Designing a minibinder against UPF0102 protein BLM37_03420

The target is UPF0102 protein BLM37_03420, from unclassified Candidatus Gracilibacteria.

Target sequence: MANISKNIGDVGEDIAARFLESKGYEILEKNFRVRGGEIDLIAKKEEKYFFVEVKFRKNSDFSHPLELFDFRKAKPFMRTFFEYISEKNIDEDDCQIDLIGILPTESGYRIFHKKSVEIDFENLHL

Starting binder sequence: QEEEFMPKEEALEIFIERLKKYYKEAKKEGGKISEEEFQKLLDKFKYDFRNISGYDAVGIFEKFAIYLLSQ

In silico complex, binder last:
Amino acid sequence: MANISKNIGDVGEDIAARFLESKGYEILEKNFRVRGGEIDLIAKKEEKYFFVEVKFRKNSDFSHPLELFDFRKAKPFMRTFFEYISEKNIDEDDCQIDLIGILPTESGYRIFHKKSVEIDFENLHL
Amino acid sequence: QEEEFMPKEEALEIFIERLKKYYKEAKKEGGKISEEEFQKLLDKFKYDFRNISGYDAVGIFEKFAIYLLSQ
Repeated sequence: MANISKNIGDVGEDIAARFLESKGYEILEKNFRVRGGEIDLIAKKEEKYFFVEVKFRKNSDFSHPLELFDFRKAKPFMRTFFEYISEKNIDEDDCQIDLIGILPTESGYRIFHKKSVEIDFENLHL
Repeated sequence: QEEEFMPKEEALEIFIERLKKYYKEAKKEGGKISEEEFQKLLDKFKYDFRNISGYDAVGIFEKFAIYLLSQ
């Protein structure tokens, strides 16, 4: 049986990627995966690398589009981040972690881009 | 923090391109997509788009689906 239905949720990431491209970003990866983690989008602009979590809301139960990272996702996200920059020999000082929130409206989508989000590392054991 | 707006027409293009990608991937894995399986995918996209945008693109999705199944 084909896995067609498992990929339908990727539209939020496609919207975020189009938005970033319109702002001059180059999309390097969508759904980059390692053992134990994944990152929704990896992008580059100038000499800087952006590691992006995408939050796609379908209706009005969305109370805050730019909420902090879910603690349960922070550890897999950071594991994936460190593996990627190690593999590509990227300097951590050239990296930024961002959040993109997408909220539907009657006439389209509102897209929120929160730059340089902080991740609570107190309970991470890498 | 930055905020922008994506119009319905651009969003519809993104939904259609994703549908094309799914169809090509299923076809590449060796089996024909059954009409029932493709109809489920199409219904999912129509549901997602209608609930999100309020833009009635159902006819466009169905026209495109008929085109794909005729290939």

Every structure and outcome here is a computed prediction, untested by experiment.

What happens when the binder takes K8E, E13M and K44Q? Its K8 lies against target S107 and shares a backbone hydrogen bond with it, E13 grazes target R18, and K44 has no lasting contact. The mutant is predicted to bind far worse than the start and cannot be placed reliably, so the cause stays open.

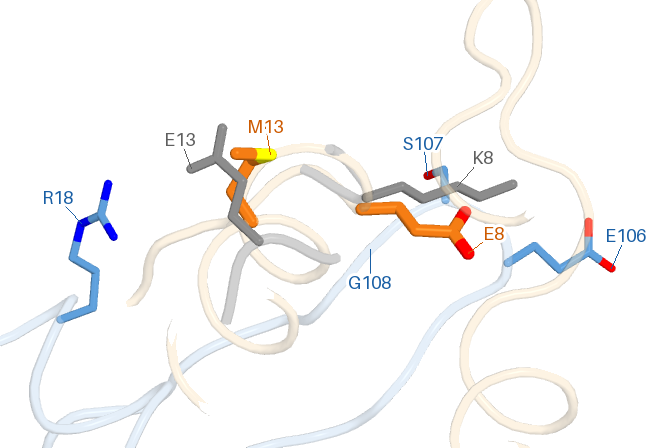
K8E and E13M near target R18 and S107, with old side chains gray, new ones orange and target residues blue. These views use one predicted model apiece and draw its polar contacts as dashes; the description keeps to bonds found in a majority of the models.

What about F45V and N51A, in the binder's second helix? F45 has no steady partner on the target, and N51 only brushes target K58. Predicted binding is worse, with no dependable pose. Losing a large ring may loosen the binder's own packing.

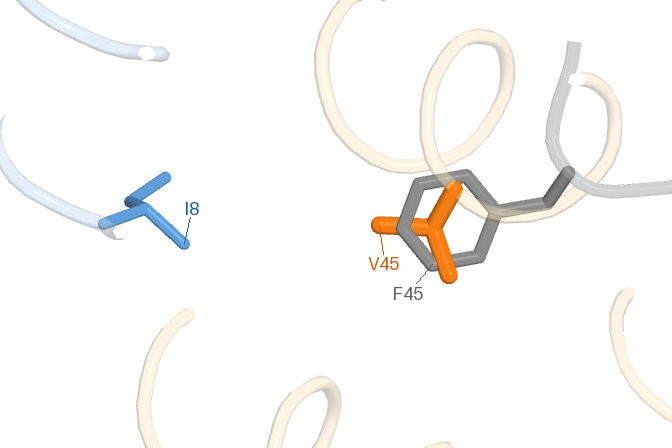
F45V near target I8.

How do E10L and E13R fare in the first helix? Binder E10 forms a salt bridge with target R18, which E13 just reaches. This mutant is predicted to bind far worse, and its placement is uncertain. Removing both acids and adding a positive charge plausibly repels that arginine.

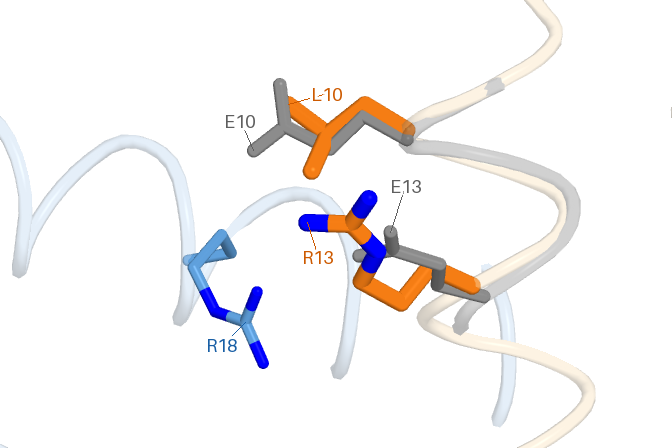
E10L and E13R beside target R18.

What comes of Y55S and A65V, in the third helix? Neither original residue touches the target consistently. The mutant is predicted to bind better and becomes the running best. The new residues make no steady contact either, but the binder shifts: its F15 reaches target I15, its F49 meets target V11, and its own R18 hydrogen bonds to the backbone of target D10. Binder R18 and K21 also move clear of the like-charged target K30. The benefit seems indirect and cannot be assigned to either substitution.

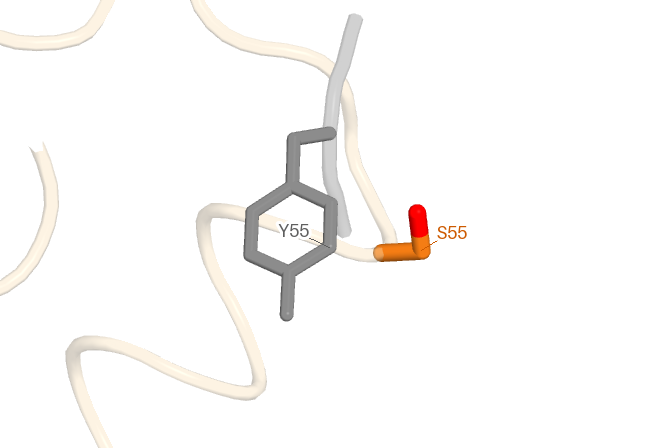
Y55S, with the old binder laid onto the new pose.

Where do E10R, A11K and E25A take this design? Binder E10 pairs with target R18, A11 rests on target Y109, and E25 has no regular contact. Binding is predicted to be far worse, and no trustworthy pose emerges. Arginine may repel target R18, and lysine may not fit where alanine sits.

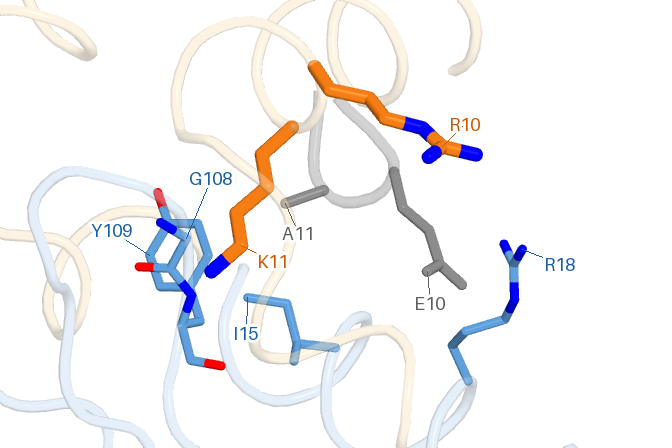
A11K and E10R laid onto the earlier pose, near target I15, R18 and Y109.

What if the substitutions are E2F, E3I and F15L? Binder E2 bonds to the backbone of target H113 and pairs with target K115, E3 pairs with target R110 and touches F112 nearby, and F15 spans target V11, I15 and Y109. The mutant is predicted to bind worse. In a shifted pose, F2 keeps the backbone bond and I3 lies against target R110 and F112, but the salt bridges are gone, and L15 reaches only target V11. Either the lost charges or the lost ring could be responsible.

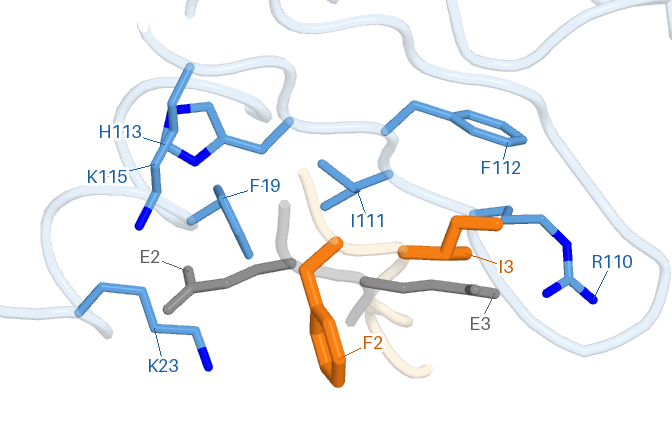
E2F and E3I near target R110, F112, H113 and K115.

And E2P, E4N and F5L? Binder E2 holds target H113 and K115 as before. In the binder's strand, E4 touches target F19, pairs with target K23 and bonds to the backbone of target I111, while F5 covers target S107, G108 and Y109. This mutant is predicted to bind far better and becomes the running best. P2 only skims target F112, N4 keeps the F19 and I111 contacts without the salt bridge, and L5 lies along target G108, Y109 and R110. As the pose shifts, binder E13 pairs with target R18, I14 meets target I15, and Y22 hydrogen bonds to target N7. A better overall seating may outweigh the lost salt bridges, though no single substitution can take the credit.

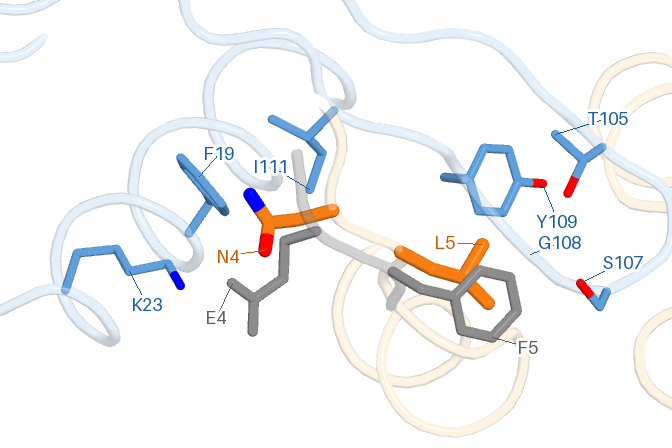
F5L and E4N near target F19, K23, G108, Y109 and I111.

How does the third helix respond to V58P and L69F? Binder V58 sits against target I8 and F56, and L69 against target A2. The prediction is for worse binding. P58 retains only F56, and F69 has no stable contact, suggesting a cost from thinner packing near the target's N-terminus.

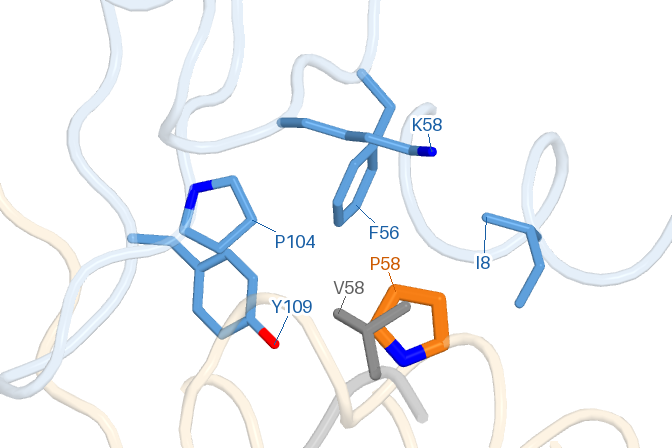
V58P near target I8 and F56.

What if L69F comes with K8P instead? Binder L69 touches target A2, and K8 has its backbone bond to target S107. Predicted binding is again worse. F69 loses its contact, and P8 touches target S107 and G108 without the bond. Proline has no backbone NH to donate, which may explain part of the loss.

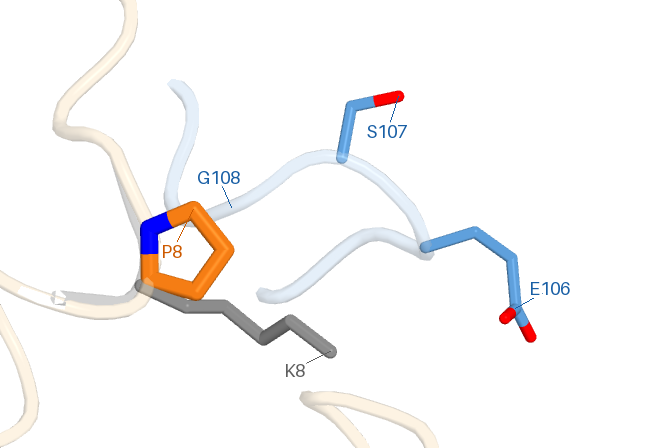
K8P beside target E106, S107 and G108.

What do L5I and E10L do? Binder L5 lies along target G108, Y109 and R110, while E10 leans on target R18. The mutant is predicted to bind worse. L10 still touches that arginine, but I5 loses Y109. Isoleucine branches closer to the backbone than leucine and may fit this surface less well.

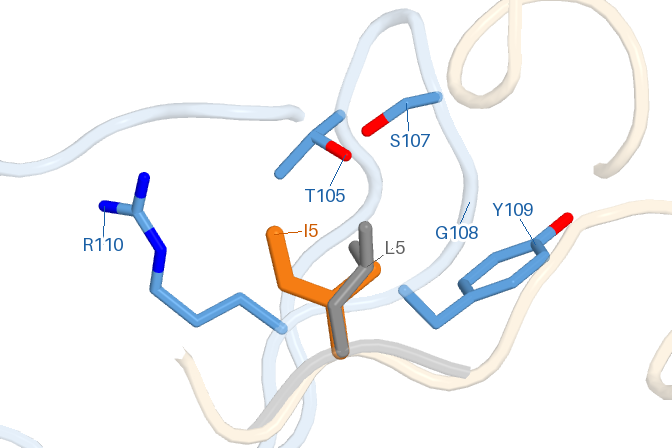
L5I near target G108, Y109 and R110.

How about L5V with E13D? Binder L5 has those same partners, and E13 forms a salt bridge with target R18. Here binding is predicted to be far worse. V5 keeps only target R110, D13 loses the bridge, and the pose shifts, separating binder I14 from target I15 and binder R18 from target D10. Each side chain keeps its chemical character but is shorter, so reach probably matters.

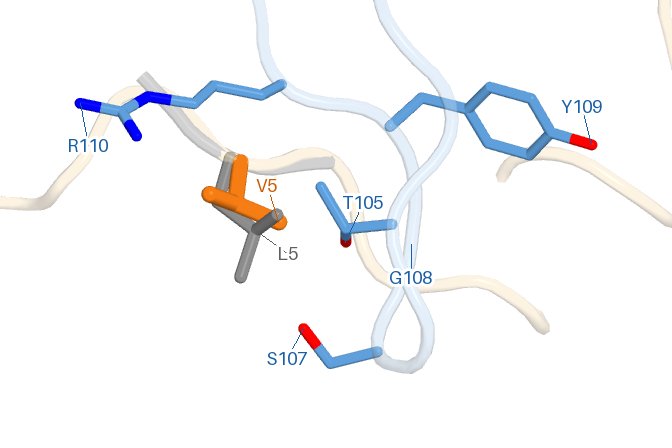
L5V near target G108, Y109 and R110.

What follows from K8P, G54I and F61Y together? Through their backbones, binder K8 hydrogen bonds to target S107 and G54 to target T105 and Y109, while F61 nestles against target N7, I8 and V11. The combination is predicted to bind worse. P8 and I54 lose those bonds, though I54 packs against target P104, T105, G108 and Y109. Y61 keeps V11 and bonds to target D10 but leaves N7 and I8. The new contacts apparently fail to repay the losses.

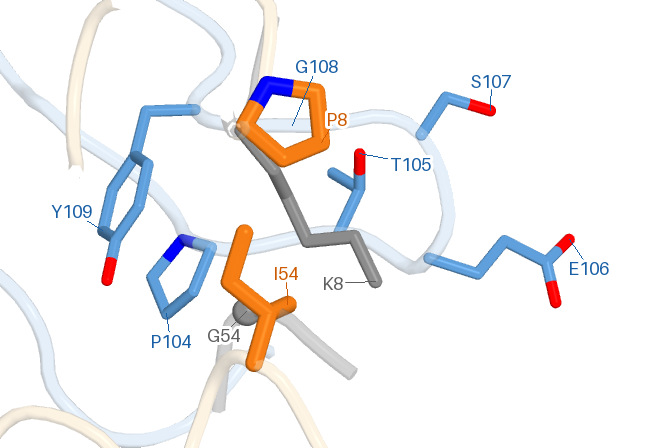
G54I and K8P along target P104 to Y109.

What is the effect of F49Y and E62R? Binder F49 grazes target Y109, while E62 lies on target I4 and I8 and pairs with target K58. The mutant is predicted to bind worse. Y49 remains marginal, and R62 keeps the packing without the salt bridge, making the charge reversal the likelier cause.

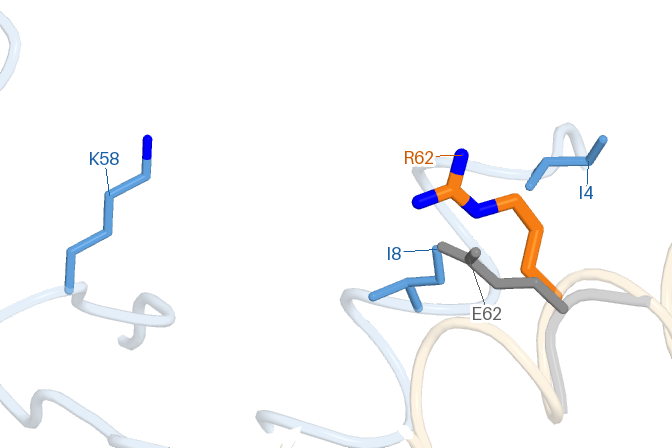
E62R near target I4, I8 and K58.

And I14V with E62W? Binder I14 sits among target D14, I15 and R18, and E62 has the contacts just described. Predicted binding is far worse. V14 keeps the same neighbours, and W62 touches target I4 and I8 but cannot form the salt bridge. Binder F61 also loses target N7 and I8. Tryptophan may crowd this patch, while valine may fill its own site less fully.

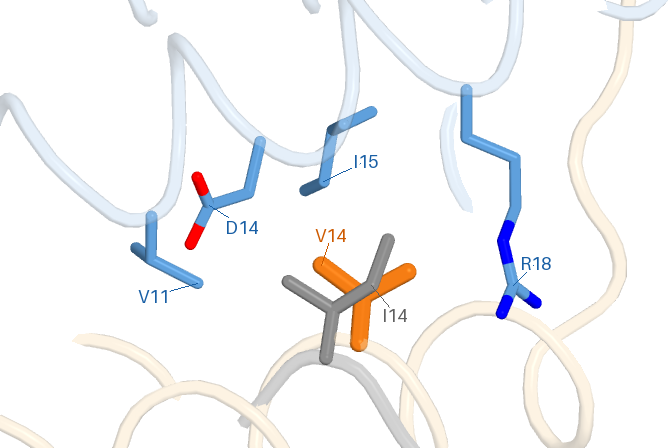
I14V among target V11, D14, I15 and R18.

What if I14V accompanies K8P and F61Y? Binder I14 meets target D14, I15 and R18, K8 bonds to target S107, and F61 covers target N7, I8 and V11. This too is predicted to bind far worse. V14 keeps its partners, P8 loses the backbone bond, Y61 loses N7, and binder G54 no longer bonds to target Y109. Both mutants carrying V14 fall steeply, hinting that isoleucine's extra carbon matters, although the contacts at that position do not show why.

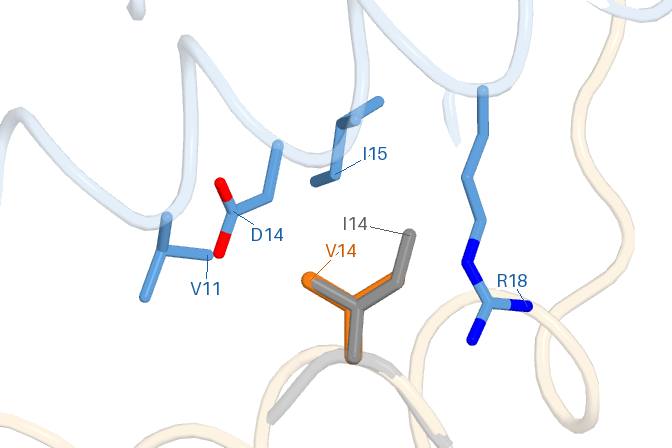
I14V beside target D14, I15 and R18.

Where do S53P and E62K lead? Binder S53 lightly touches target T105 and E106, and E62 pairs with target K58 while resting on target I4 and I8. The mutant is predicted to bind worse. P53 loses contact, and neighbouring G54 loses its bond to target Y109. K62 preserves the packing but puts a positive charge beside K58, so repulsion probably contributes.

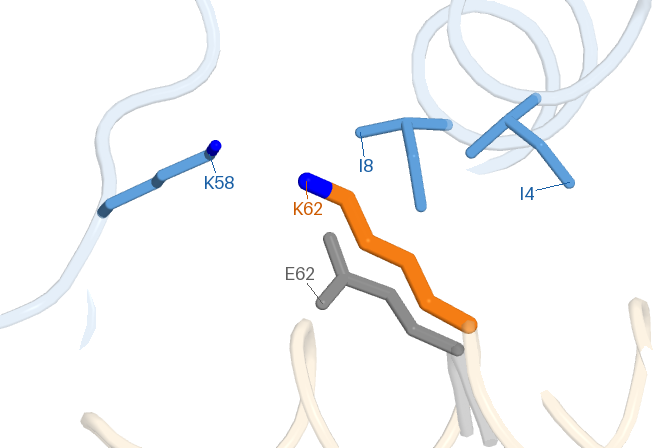
E62K near target I4, I8 and K58.

What happens when G54I is paired with V58P? The backbone of binder G54 bonds to target T105 and Y109, and V58 touches target I8 and F56. The pair is predicted to bind better and becomes the running best. I54 trades the bonds for packing against target P104, G108 and Y109, and P58 holds both I8 and F56. The added nonpolar contact plausibly helps. Each substitution appears earlier in a losing mutant, so either their companions there carry the cost or these two work best together.

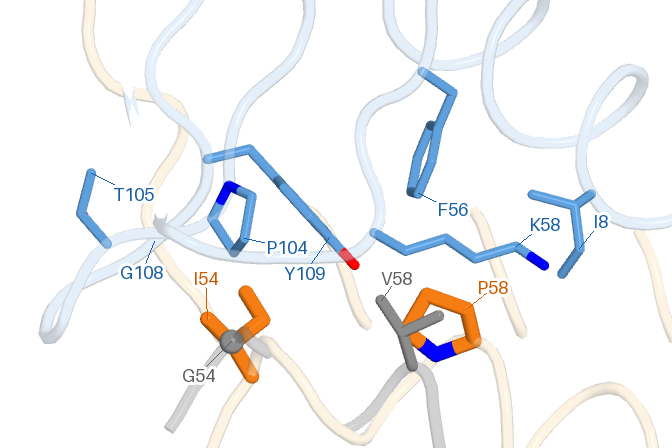
G54I and V58P near target I8, F56, P104 and Y109.

What of E10H and K21V? Binder E10 forms a salt bridge with target R18, and K21 sits near the like-charged target K30. Predicted binding is about the same, and the running best stays. Neither new residue keeps in touch with the target. A lost attraction and a relieved repulsion may cancel, or both may be minor.

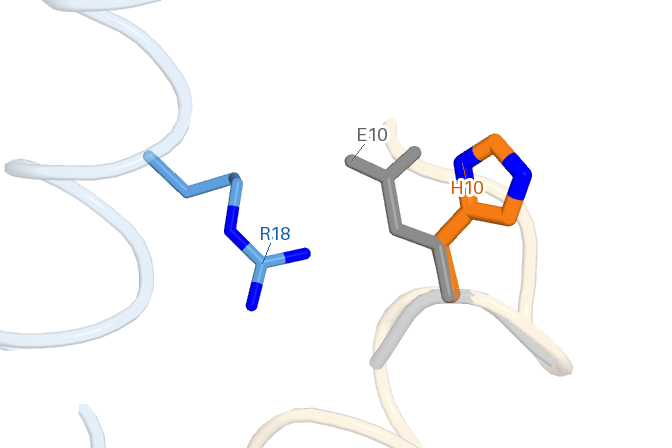
E10H beside target R18.

How do E3L, N4Y and M6T play out? Binder E3 now has no steady contact, N4 touches target F19, and M6 reaches target I15, R18 and I111. The mutant is predicted to bind far worse. The strand's backbone bonds to target I111 and Y109 survive, L3 brushes target R110, and Y4 adds packing on target K23 and I111, but T6 packs only against target I15. Losing methionine's long, flexible side chain is a likely cause, though it is not tested alone.

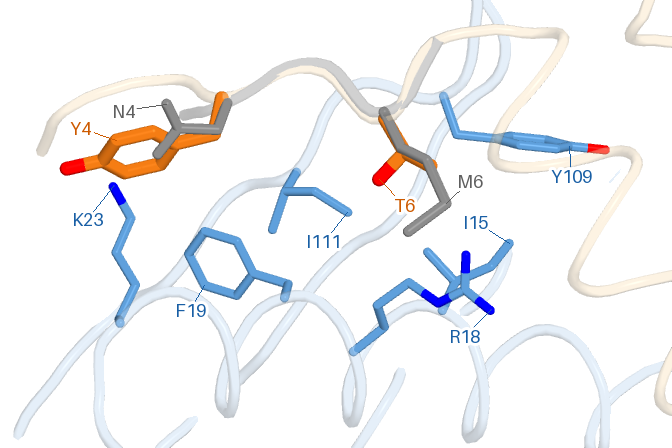
M6T and N4Y near target I15, R18, F19, K23 and I111.

The best design overall carries E2P, E4N, F5L, G54I, Y55S, V58P and A65V. It is predicted to bind far better than the start, with a confidently modelled interface.

Final binder sequence: QPENLMPKEEALEIFIERLKKYYKEAKKEGGKISEEEFQKLLDKFKYDFRNISISDAPGIFEKFVIYLLSQ

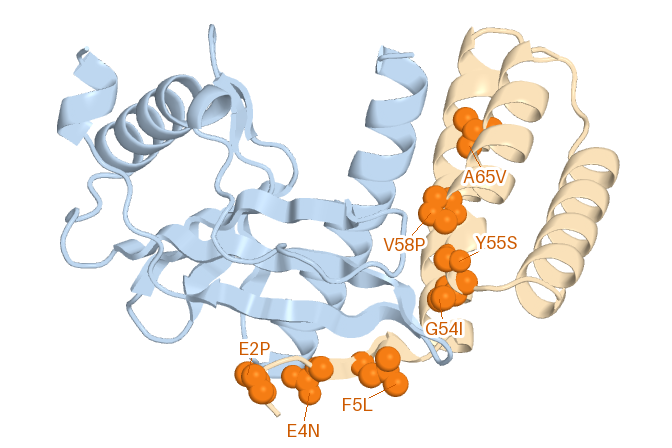
The final complex, with the target pale blue, the binder pale orange and side chains that differ from the start as orange spheres.

So what does this target want from a binder? The predictions favor a short strand whose positions 4 and 6 bond to the backbone of target I111 and Y109, followed by a backbone bond from position 8 to target S107. Leucine suits position 5, against target G108 and Y109, and methionine suits position 6, reaching target I15, R18 and I111.

In the binder's first helix, they favor isoleucine at 14 against target I15, phenylalanine at 15 against target V11 and Y109, and glutamate at 13 to reach target R18. Binder R18 pairs with target D10 and D14, and Y22 bonds to target N7 and D10, though neither is varied. In the third helix, they favor I54 together with P58, packing around target P104 and F56 respectively, and phenylalanine at 61 and glutamate at 62 over target I8.

Because substitutions come in groups, the warnings are inferences. The predictions argue against positive charge at binder positions 10, 13 and 62, lysine at 11, proline at 8, isoleucine or valine at 5, tyrosine at 61, phenylalanine at 69, and smaller side chains at 6, 13, 14 and 15.